# Mutating a nanobody against an Actinomycetes carrier domain

The target is a carrier domain-containing protein from Actinomycetes.

Target sequence: MTFSPNQRAAGQLRPWLQDRVADFTDRDPATIDTAAPLADLGLDSVYALALCGEIEDHLGVSLEPTIVWDHPTIDALTEYLCGLPVEAGT

Starting nanobody, numbered sequentially rather than by an antibody scheme: EVQLVESGGGLVQPGGSLRLSCAASGFIFFLYSMSWVRQAPGKGLEWIGRIRVTGGTDYNPSLQSLVTISRDNSKNTLYLQMNSLRAEDTATYYCARGYAEYLEAKYWGQGTTVTVSS

In silico complex, binder last:
Amino acid sequence: MTFSPNQRAAGQLRPWLQDRVADFTDRDPATIDTAAPLADLGLDSVYALALCGEIEDHLGVSLEPTIVWDHPTIDALTEYLCGLPVEAGT
Amino acid sequence: EVQLVESGGGLVQPGGSLRLSCAASGFIFFLYSMSWVRQAPGKGLEWIGRIRVTGGTDYNPSLQSLVTISRDNSKNTLYLQMNSLRAEDTATYYCARGYAEYLEAKYWGQGTTVTVSS
Repeated sequence: MTFSPNQRAAGQLRPWLQDRVADFTDRDPATIDTAAPLADLGLDSVYALALCGEIEDHLGVSLEPTIVWDHPTIDALTEYLCGLPVEAGT
Repeated sequence: EVQLVESGGGLVQPGGSLRLSCAASGFIFFLYSMSWVRQAPGKGLEWIGRIRVTGGTDYNPSLQSLVTISRDNSKNTLYLQMNSLRAEDTATYYCARGYAEYLEAKYWGQGTTVTVSS
């Protein structure tokens, strides 16, 4: 089974999200608890908006900025984003 | 409306230096990573590098000794400094919003042309 980088890529998306959050919080990606609330990791509301924008650009989708608050952990975001409707591959 | 407008291209001699600018409007500039990409005549697009929201930079390894990417969030402007230019650096240079490493940007500028010639 072949996946595009923008679809069904939890194994790629979770580390990517960890890296973004680590960069925004000036932490080592290996120390980022993917089950911890993003606010507890030190992600403020400005960087939460930046994270949403980076996800949109990375996946080529439009997202409500509220998704970061609705899914406030890396694990929850990963599950939500992997579950988004995708068009059949070409 | 998102707009990206490159400027600063022109004719330079081999060994010369040039700084390109990308003026951004229509979005909150400091919330986005920004990238530079180029296309030499008759060639495909080549990713140059990006600058992250936090200011960190990542470069195409084949170009990293020649280029420096910077940004000025107060002027909504992205920069590309190029040094020791060679004839093969002749290209149209584009800015793009986002990481763009695989050329996957939603928004691109129209480009500015750099010609490196004697």

Every structure and every effect on binding described here is a computed prediction, not a measurement.

## 1. What does Y32V+T54E do to the starting nanobody?

Predicted affinity falls. The candidate trades an aromatic ring in the binder's CDR1 loop for a small branched side chain and adds a negative charge to CDR2. Neither it nor the starting design can be placed reliably on the target, so contacts cannot explain the result, and neither mutation can be blamed alone. The starting design remains the parent sequence.

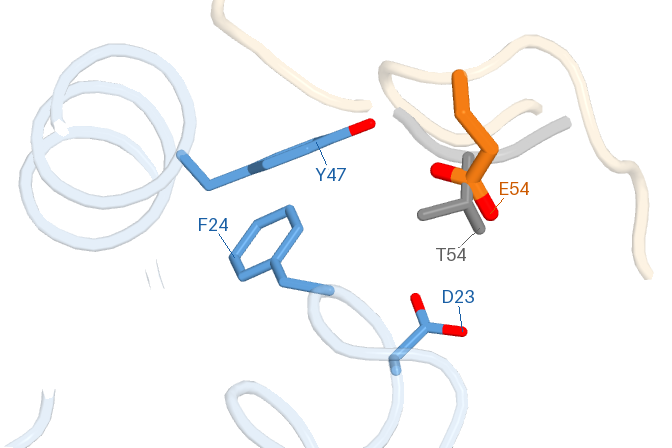
T54E near target Asp23, Phe24 and Tyr47, with the old side chain in gray, the new one in orange and target residues in blue. These views use one predicted model apiece and draw its polar contacts as dashes; only those that persist from model to model count as bonds in the text.

## 2. How does S33N fare?

It lowers predicted affinity and is dropped. Asparagine keeps this CDR1 position polar but replaces a small hydroxyl with a larger amide. The binding arrangement is uncertain before and after, so no structural reason can be given.

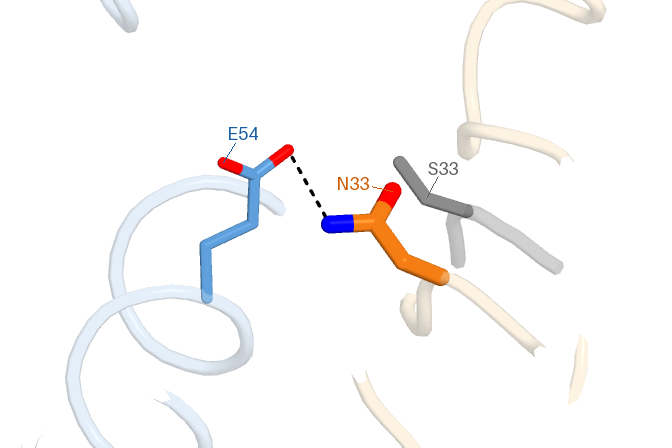
S33N shown with target Glu54.

## 3. What is the effect of F30Y?

Predicted affinity falls, and the binder keeps Phe30. The mutation adds only a hydroxyl to an aromatic ring in CDR1. With no dependable model of either complex, the cause remains unknown.

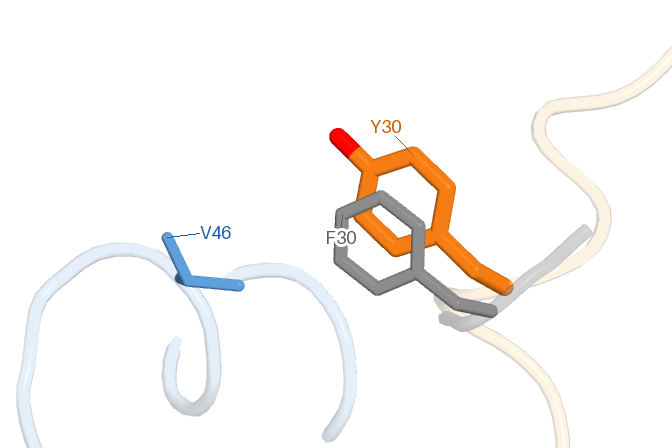
F30Y shown with target Val46.

## 4. What happens with Y32R?

Predicted affinity rises sharply, and this candidate becomes the parent sequence. The nanobody now has a well-defined place on the target. Its new Arg32, in CDR1, forms salt bridges with target Glu56 and Asp57, lies against target Gly53 and hydrogen-bonds to that glycine's backbone.

Arginine seems well matched to this stretch of helix. Glycine leaves room for a long side chain to come close, and the acids about a turn along offer partners for a positive charge that tyrosine lacks.

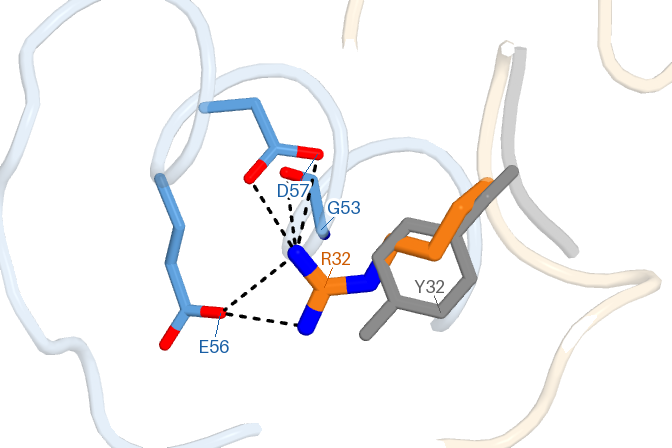
Y32R with target Gly53, Glu56 and Asp57.

## 5. What does Y99P change?

It raises predicted affinity and is carried forward. Binder Tyr99, in CDR3, rests against target Arg20 and hydrogen-bonds to it, whereas proline only grazes target Trp16, Arg20, Glu54 and Asp57.

The gains appear elsewhere: binder Glu101 forms a salt bridge with target Arg20, and binder Arg52 forms one with target Asp19. Removing the bulky ring may let these charges pair up. That apparently outweighs the loss of Arg52's packing against target Asp23 and the approach of binder Arg50 to the like-charged Arg20.

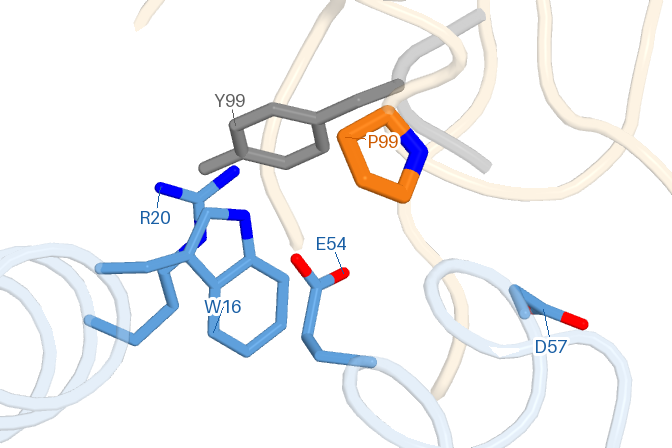
Y99P with target Trp16, Arg20, Glu54 and Asp57.

## 6. How does Y102I compare with the parent sequence?

Predicted affinity falls steeply, so Tyr102 stays. This CDR3 tyrosine lies against target Pro5 and His58, while isoleucine finds no lasting contact. Binder Glu104 also loses its hold on His58, and binder Arg52 loses its salt bridge to target Asp19, though it regains packing against Asp23. The flat ring probably reaches a surface that a shorter, branched side chain cannot.

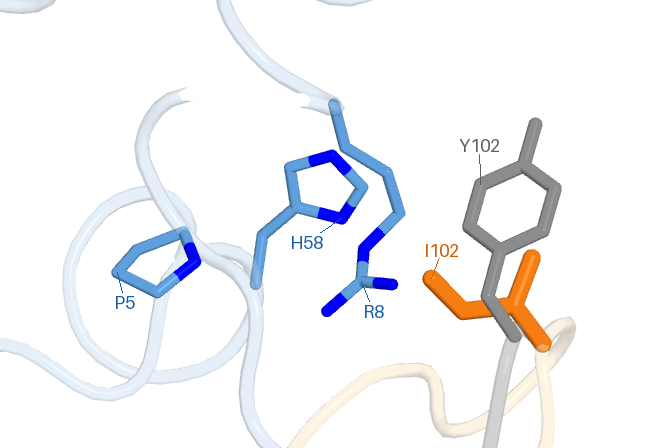
Y102I with target Pro5, Arg8 and His58.

## 7. What comes of R52K?

Predicted affinity falls by a large margin, and the mutation is discarded. In CDR2, binder Arg52 forms salt bridges with target Asp19 and Asp23. Lysine pairs with Asp23 and rests against it but misses Asp19, and binder Tyr102 comes away from target His58. Positive charge alone seems insufficient: arginine's broad guanidinium group can span neighbouring acids more readily than lysine's amine.

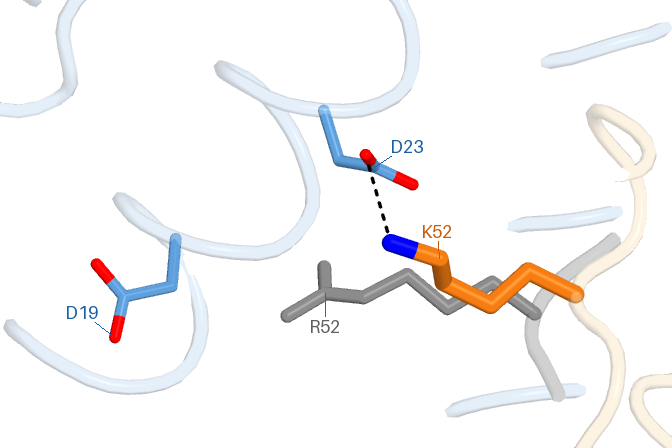
R52K with target Asp19 and Asp23.

## 8. How does the design respond to L31V?

Its predicted affinity falls sharply, and Leu31 is retained. This CDR1 leucine only brushes target Val46, Leu49 and Ala50, while valine sits more firmly against Ala50. The contacts do not explain the loss, and they show that a closer contact need not mean a better design.

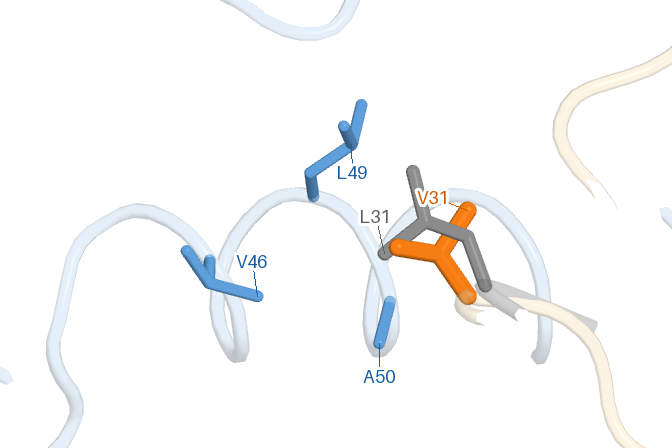
L31V with target Val46, Leu49 and Ala50.

## 9. What does E101D do?

It lowers predicted affinity and is not kept. Binder Glu101, in CDR3, forms a salt bridge with target Arg20, but aspartate makes no consistent contact. It has the same charge and is one methylene shorter, so reach is the likely problem. The salt bridge from binder Arg52 to target Asp19 also goes, and target His58 loses its packing with binder Tyr102 and its hydrogen bond with binder Glu104.

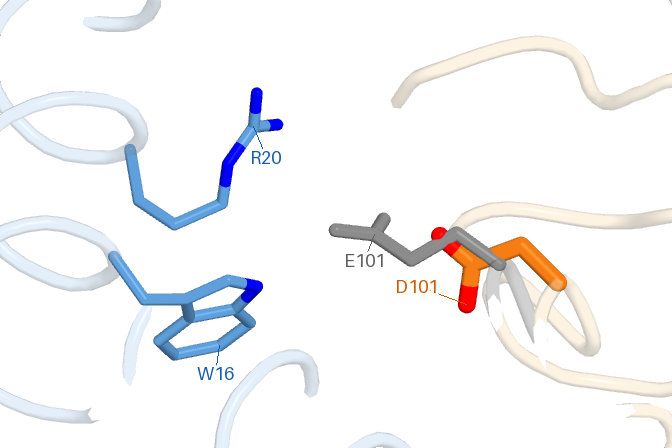
E101D with target Trp16 and Arg20.

## 10. What is the result of R32Y+Y102F?

Predicted affinity falls a long way, leaving the parent sequence unchanged. The candidate gives up the arginine that pairs with target Glu56 and Asp57, along with the hydroxyl of the ring beside target Pro5 and His58, and its position on the target becomes uncertain. Candidate 4 makes the loss of binder Arg32 the likelier cause, but the effect of Y102F is not isolated.

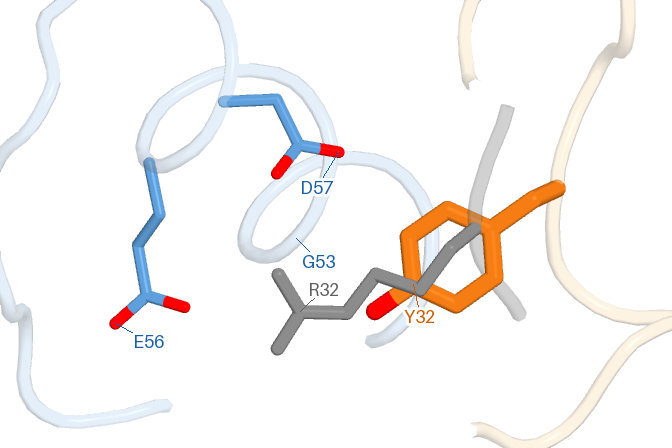
R32Y with target Gly53, Glu56 and Asp57.

## 11. How does R32L+P99A turn out?

The pair brings a large fall in predicted affinity and is set aside. Again no reliable complex emerges. Leucine at binder position 32 offers hydrocarbon bulk but cannot form salt bridges with target Glu56 and Asp57, which fits a need for positive charge there. The contribution of alanine, replacing the lightly engaged binder Pro99, cannot be separated out.

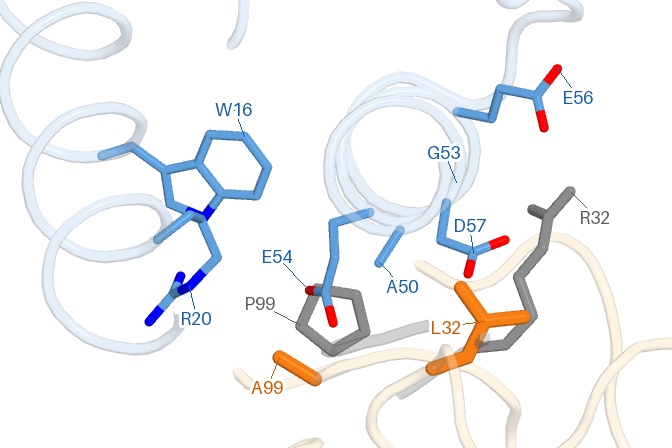
R32L+P99A with target residues including Arg20, Gly53, Glu56 and Asp57.

## 12. What happens with G56K+P99S?

Predicted affinity rises, and both mutations enter the parent sequence. In CDR2, binder Gly56 has no stable contact, whereas lysine lies against target Asp23. Its charge may suit that acidic area, although the modelled contact is packing and not a salt bridge.

In CDR3, binder Ser99 replaces proline's glancing contacts with a hydrogen bond to target Arg20, supplying a polar partner without tyrosine's bulk. Either mutation, or both, could account for the gain.

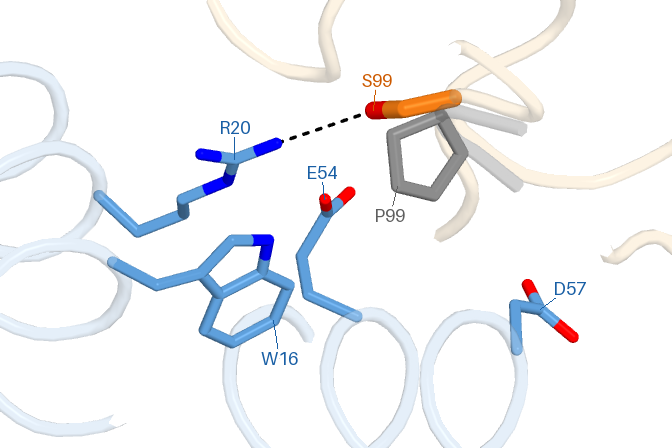
P99S with target Trp16, Arg20, Glu54 and Asp57.

## 13. What is the effect of V53L?

Predicted affinity falls, so the binder keeps Val53. At this CDR2 position, both side chains nestle against target Phe24, Tyr47 and Ala50. With leucine, however, binder Leu31 loses the packing against Ala50 that it has in the current parent sequence, while binder Lys106 gains a hydrogen bond to target Ser62. Valine may already fill this hydrophobic patch, so that extra bulk shifts its neighbours.

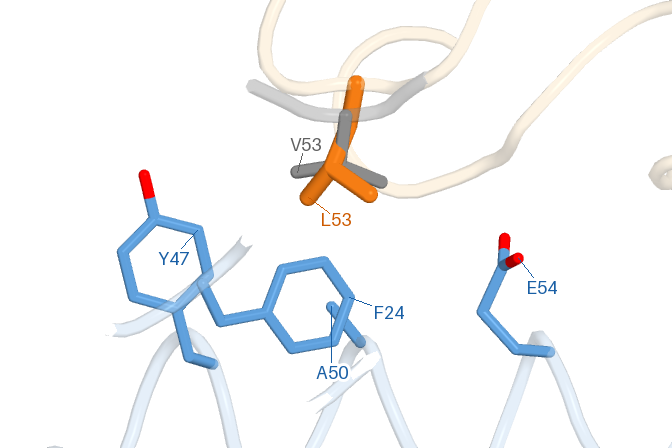
V53L with target Phe24, Tyr47, Ala50 and Glu54.

## 14. How does K56W+S99Y fare?

Predicted affinity falls sharply, and neither mutation is kept. Binder Trp56 fails to maintain lysine's contact with target Asp23. Binder Tyr99 still hydrogen-bonds to target Arg20 and also presses against it. Elsewhere, binder Ser33 loses its backbone hydrogen bond to target Glu54, binder Arg52 loses its salt bridge to target Asp19, and binder Arg50 moves away from Arg20.

This partly reverses the changes in candidate 5, again suggesting that a ring at position 99 crowds the interface, though tryptophan may share the blame.

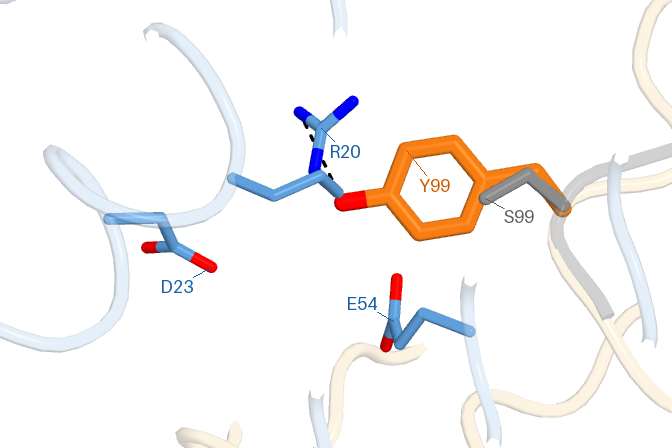
S99Y with target Arg20, Asp23 and Glu54.

## 15. What does E104Y change?

Predicted affinity stays about level, and the parent sequence stands. Binder Glu104, in CDR3, rests against target His58 and hydrogen-bonds to it, while tyrosine lies against target Gly60 instead. Either the new contact compensates for the old ones, or this position contributes little.

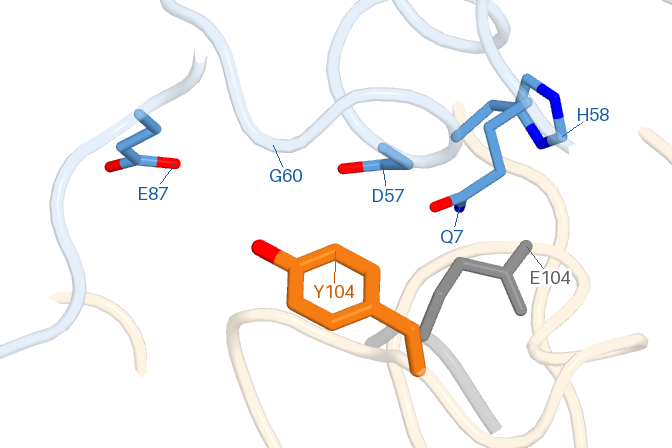
E104Y with target residues including Asp57, His58 and Gly60.

## 16. What comes of G98N?

A steep fall in predicted affinity rules it out. Glycine and asparagine at this CDR3 position both just skim target Asp57, but the surroundings rearrange. Binder Ser99 now bonds to target Arg20 through its backbone and turns its side chain toward target Glu54. Hydrogen bonds from the binder's Ser33 backbone to Glu54 and from binder Glu104 to target His58 disappear. Glycine probably allows a loop shape that asparagine disturbs.

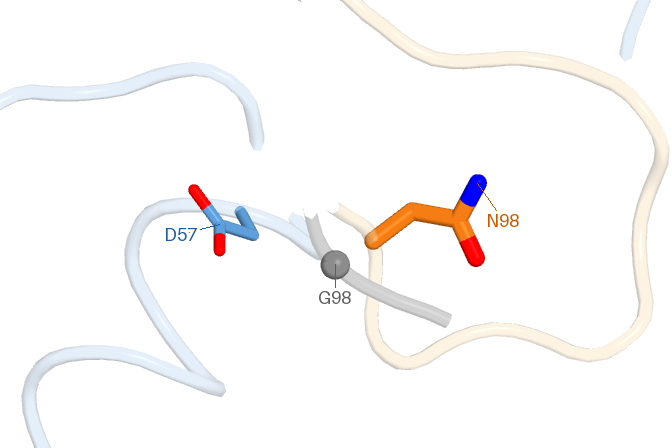
G98N shown with target Asp57.

## 17. How does R52H+T54F compare with the parent sequence?

Its predicted affinity falls far below the parent's, and both CDR2 mutations are dropped. Binder His52 makes only faint contact with target Arg20 and Asp23, without arginine's salt bridges. Binder Phe54 still lies against target Asp23 and Phe24 but lacks threonine's hydrogen bond to Asp23 and its contact with target Tyr47.

Binder Val53 also leaves Tyr47, and binder Ser33 loses its backbone bond to target Glu54. Binder Lys56 switches from packing to a salt bridge with Asp23, evidently too little to compensate. The loss cannot be assigned to either mutation alone.

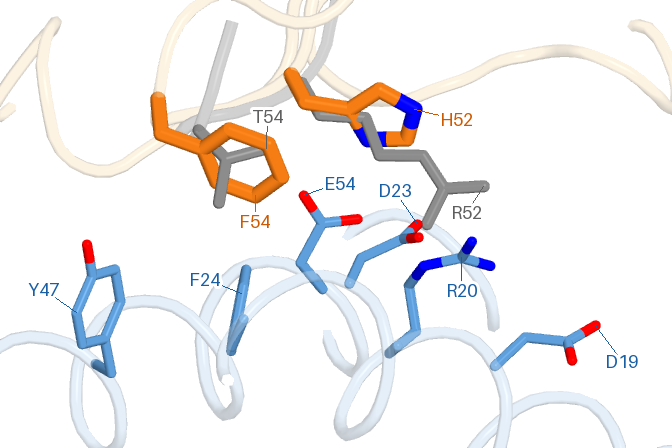
R52H+T54F with target residues including Asp19, Asp23, Phe24 and Tyr47.

## 18. What does R52A do?

Predicted affinity falls heavily, so Arg52 remains. Alanine makes no sustained contact, and this position's salt bridges to target Asp19 and Asp23 vanish. Binder Thr54 and Lys56 lose their contacts with Asp23 too, even as binder Arg50 picks up a salt bridge to it. Arg52 thus appears both to pair with the acids and to hold the neighbouring CDR2 residues in place.

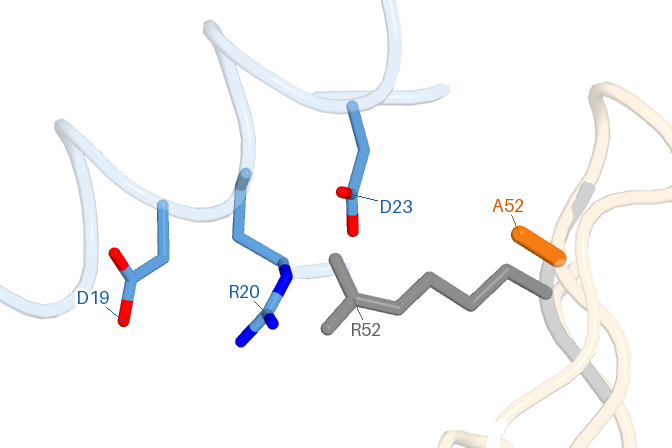
R52A with target Asp19, Arg20 and Asp23.

## 19. What is the result of E104A?

Predicted affinity is essentially unchanged, and the mutation is not adopted. Binder Ala104 gives up glutamate's contacts with target His58 and sits against target Thr2 and Phe3. Binder Glu101 and Lys106 gain hydrogen bonds to target Trp16 and Ser62, respectively, and binder Tyr102 meets target Gln7. These additions bring no net benefit. Together with E104Y, the result suggests that position 104 is tolerant.

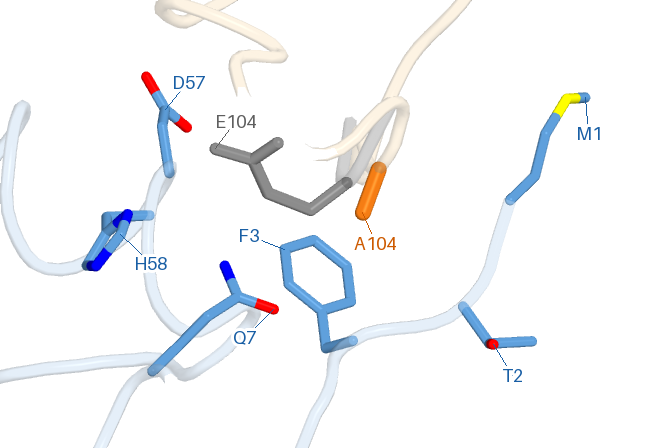
E104A with target residues including Thr2, Phe3, Gln7 and His58.

## Which design comes out best?

Candidate 12 does, with a confidently modelled interface and a predicted affinity far above that of the starting nanobody. It differs from the start by Y32R+G56K+Y99S, with position 99 reaching serine by way of proline.

Final sequence: EVQLVESGGGLVQPGGSLRLSCAASGFIFFLRSMSWVRQAPGKGLEWIGRIRVTGKTDYNPSLQSLVTISRDNSKNTLYLQMNSLRAEDTATYYCARGSAEYLEAKYWGQGTTVTVSS

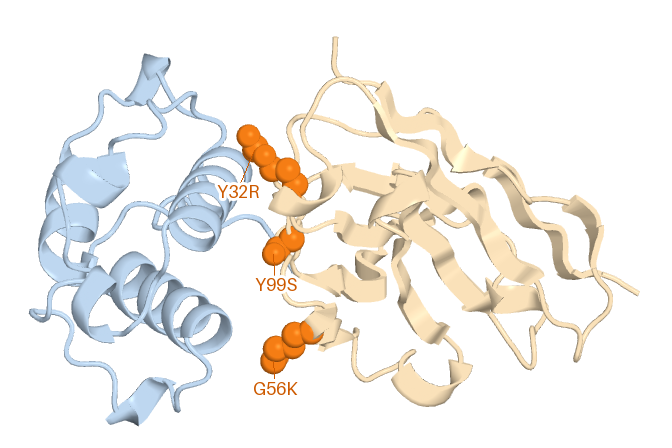
The whole final complex, with the target in pale blue, the binder in pale orange and the side chains that differ from the start as orange spheres.

## What does this target want from a binder?

The predictions favor arginines facing the acidic patches on the target's helices. Binder Arg32 lies over target Gly53 and pairs with Glu56 and Asp57, with binder Arg97 also engaging Asp57. Binder Arg52 spans target Asp19 and Asp23, and neither lysine nor alanine can stand in for it. Target Arg20 is best met by the longer acid, glutamate, at binder position 101, with a compact residue such as serine at 99.

On the hydrophobic patch of target Phe24, Tyr47 and Ala50, the predictions prefer valine to leucine at binder position 53, but leucine to valine at nearby 31. Binder Tyr102 supplies a ring against target His58. The best design also has binder Thr54 and Lys56 against target Asp23, though neither is tested alone, and binder Ser33 hydrogen-bonded to target Glu54.

The predictions argue against removing Arg32 or Arg52, shortening Glu101, replacing the ring at 102 with isoleucine, or adding bulk at 33, 98 and probably 99. Position 104 accepts both tyrosine and alanine. Elsewhere, even conservative swaps can lower predicted affinity, so reach and shape appear to matter alongside charge and hydrophobicity.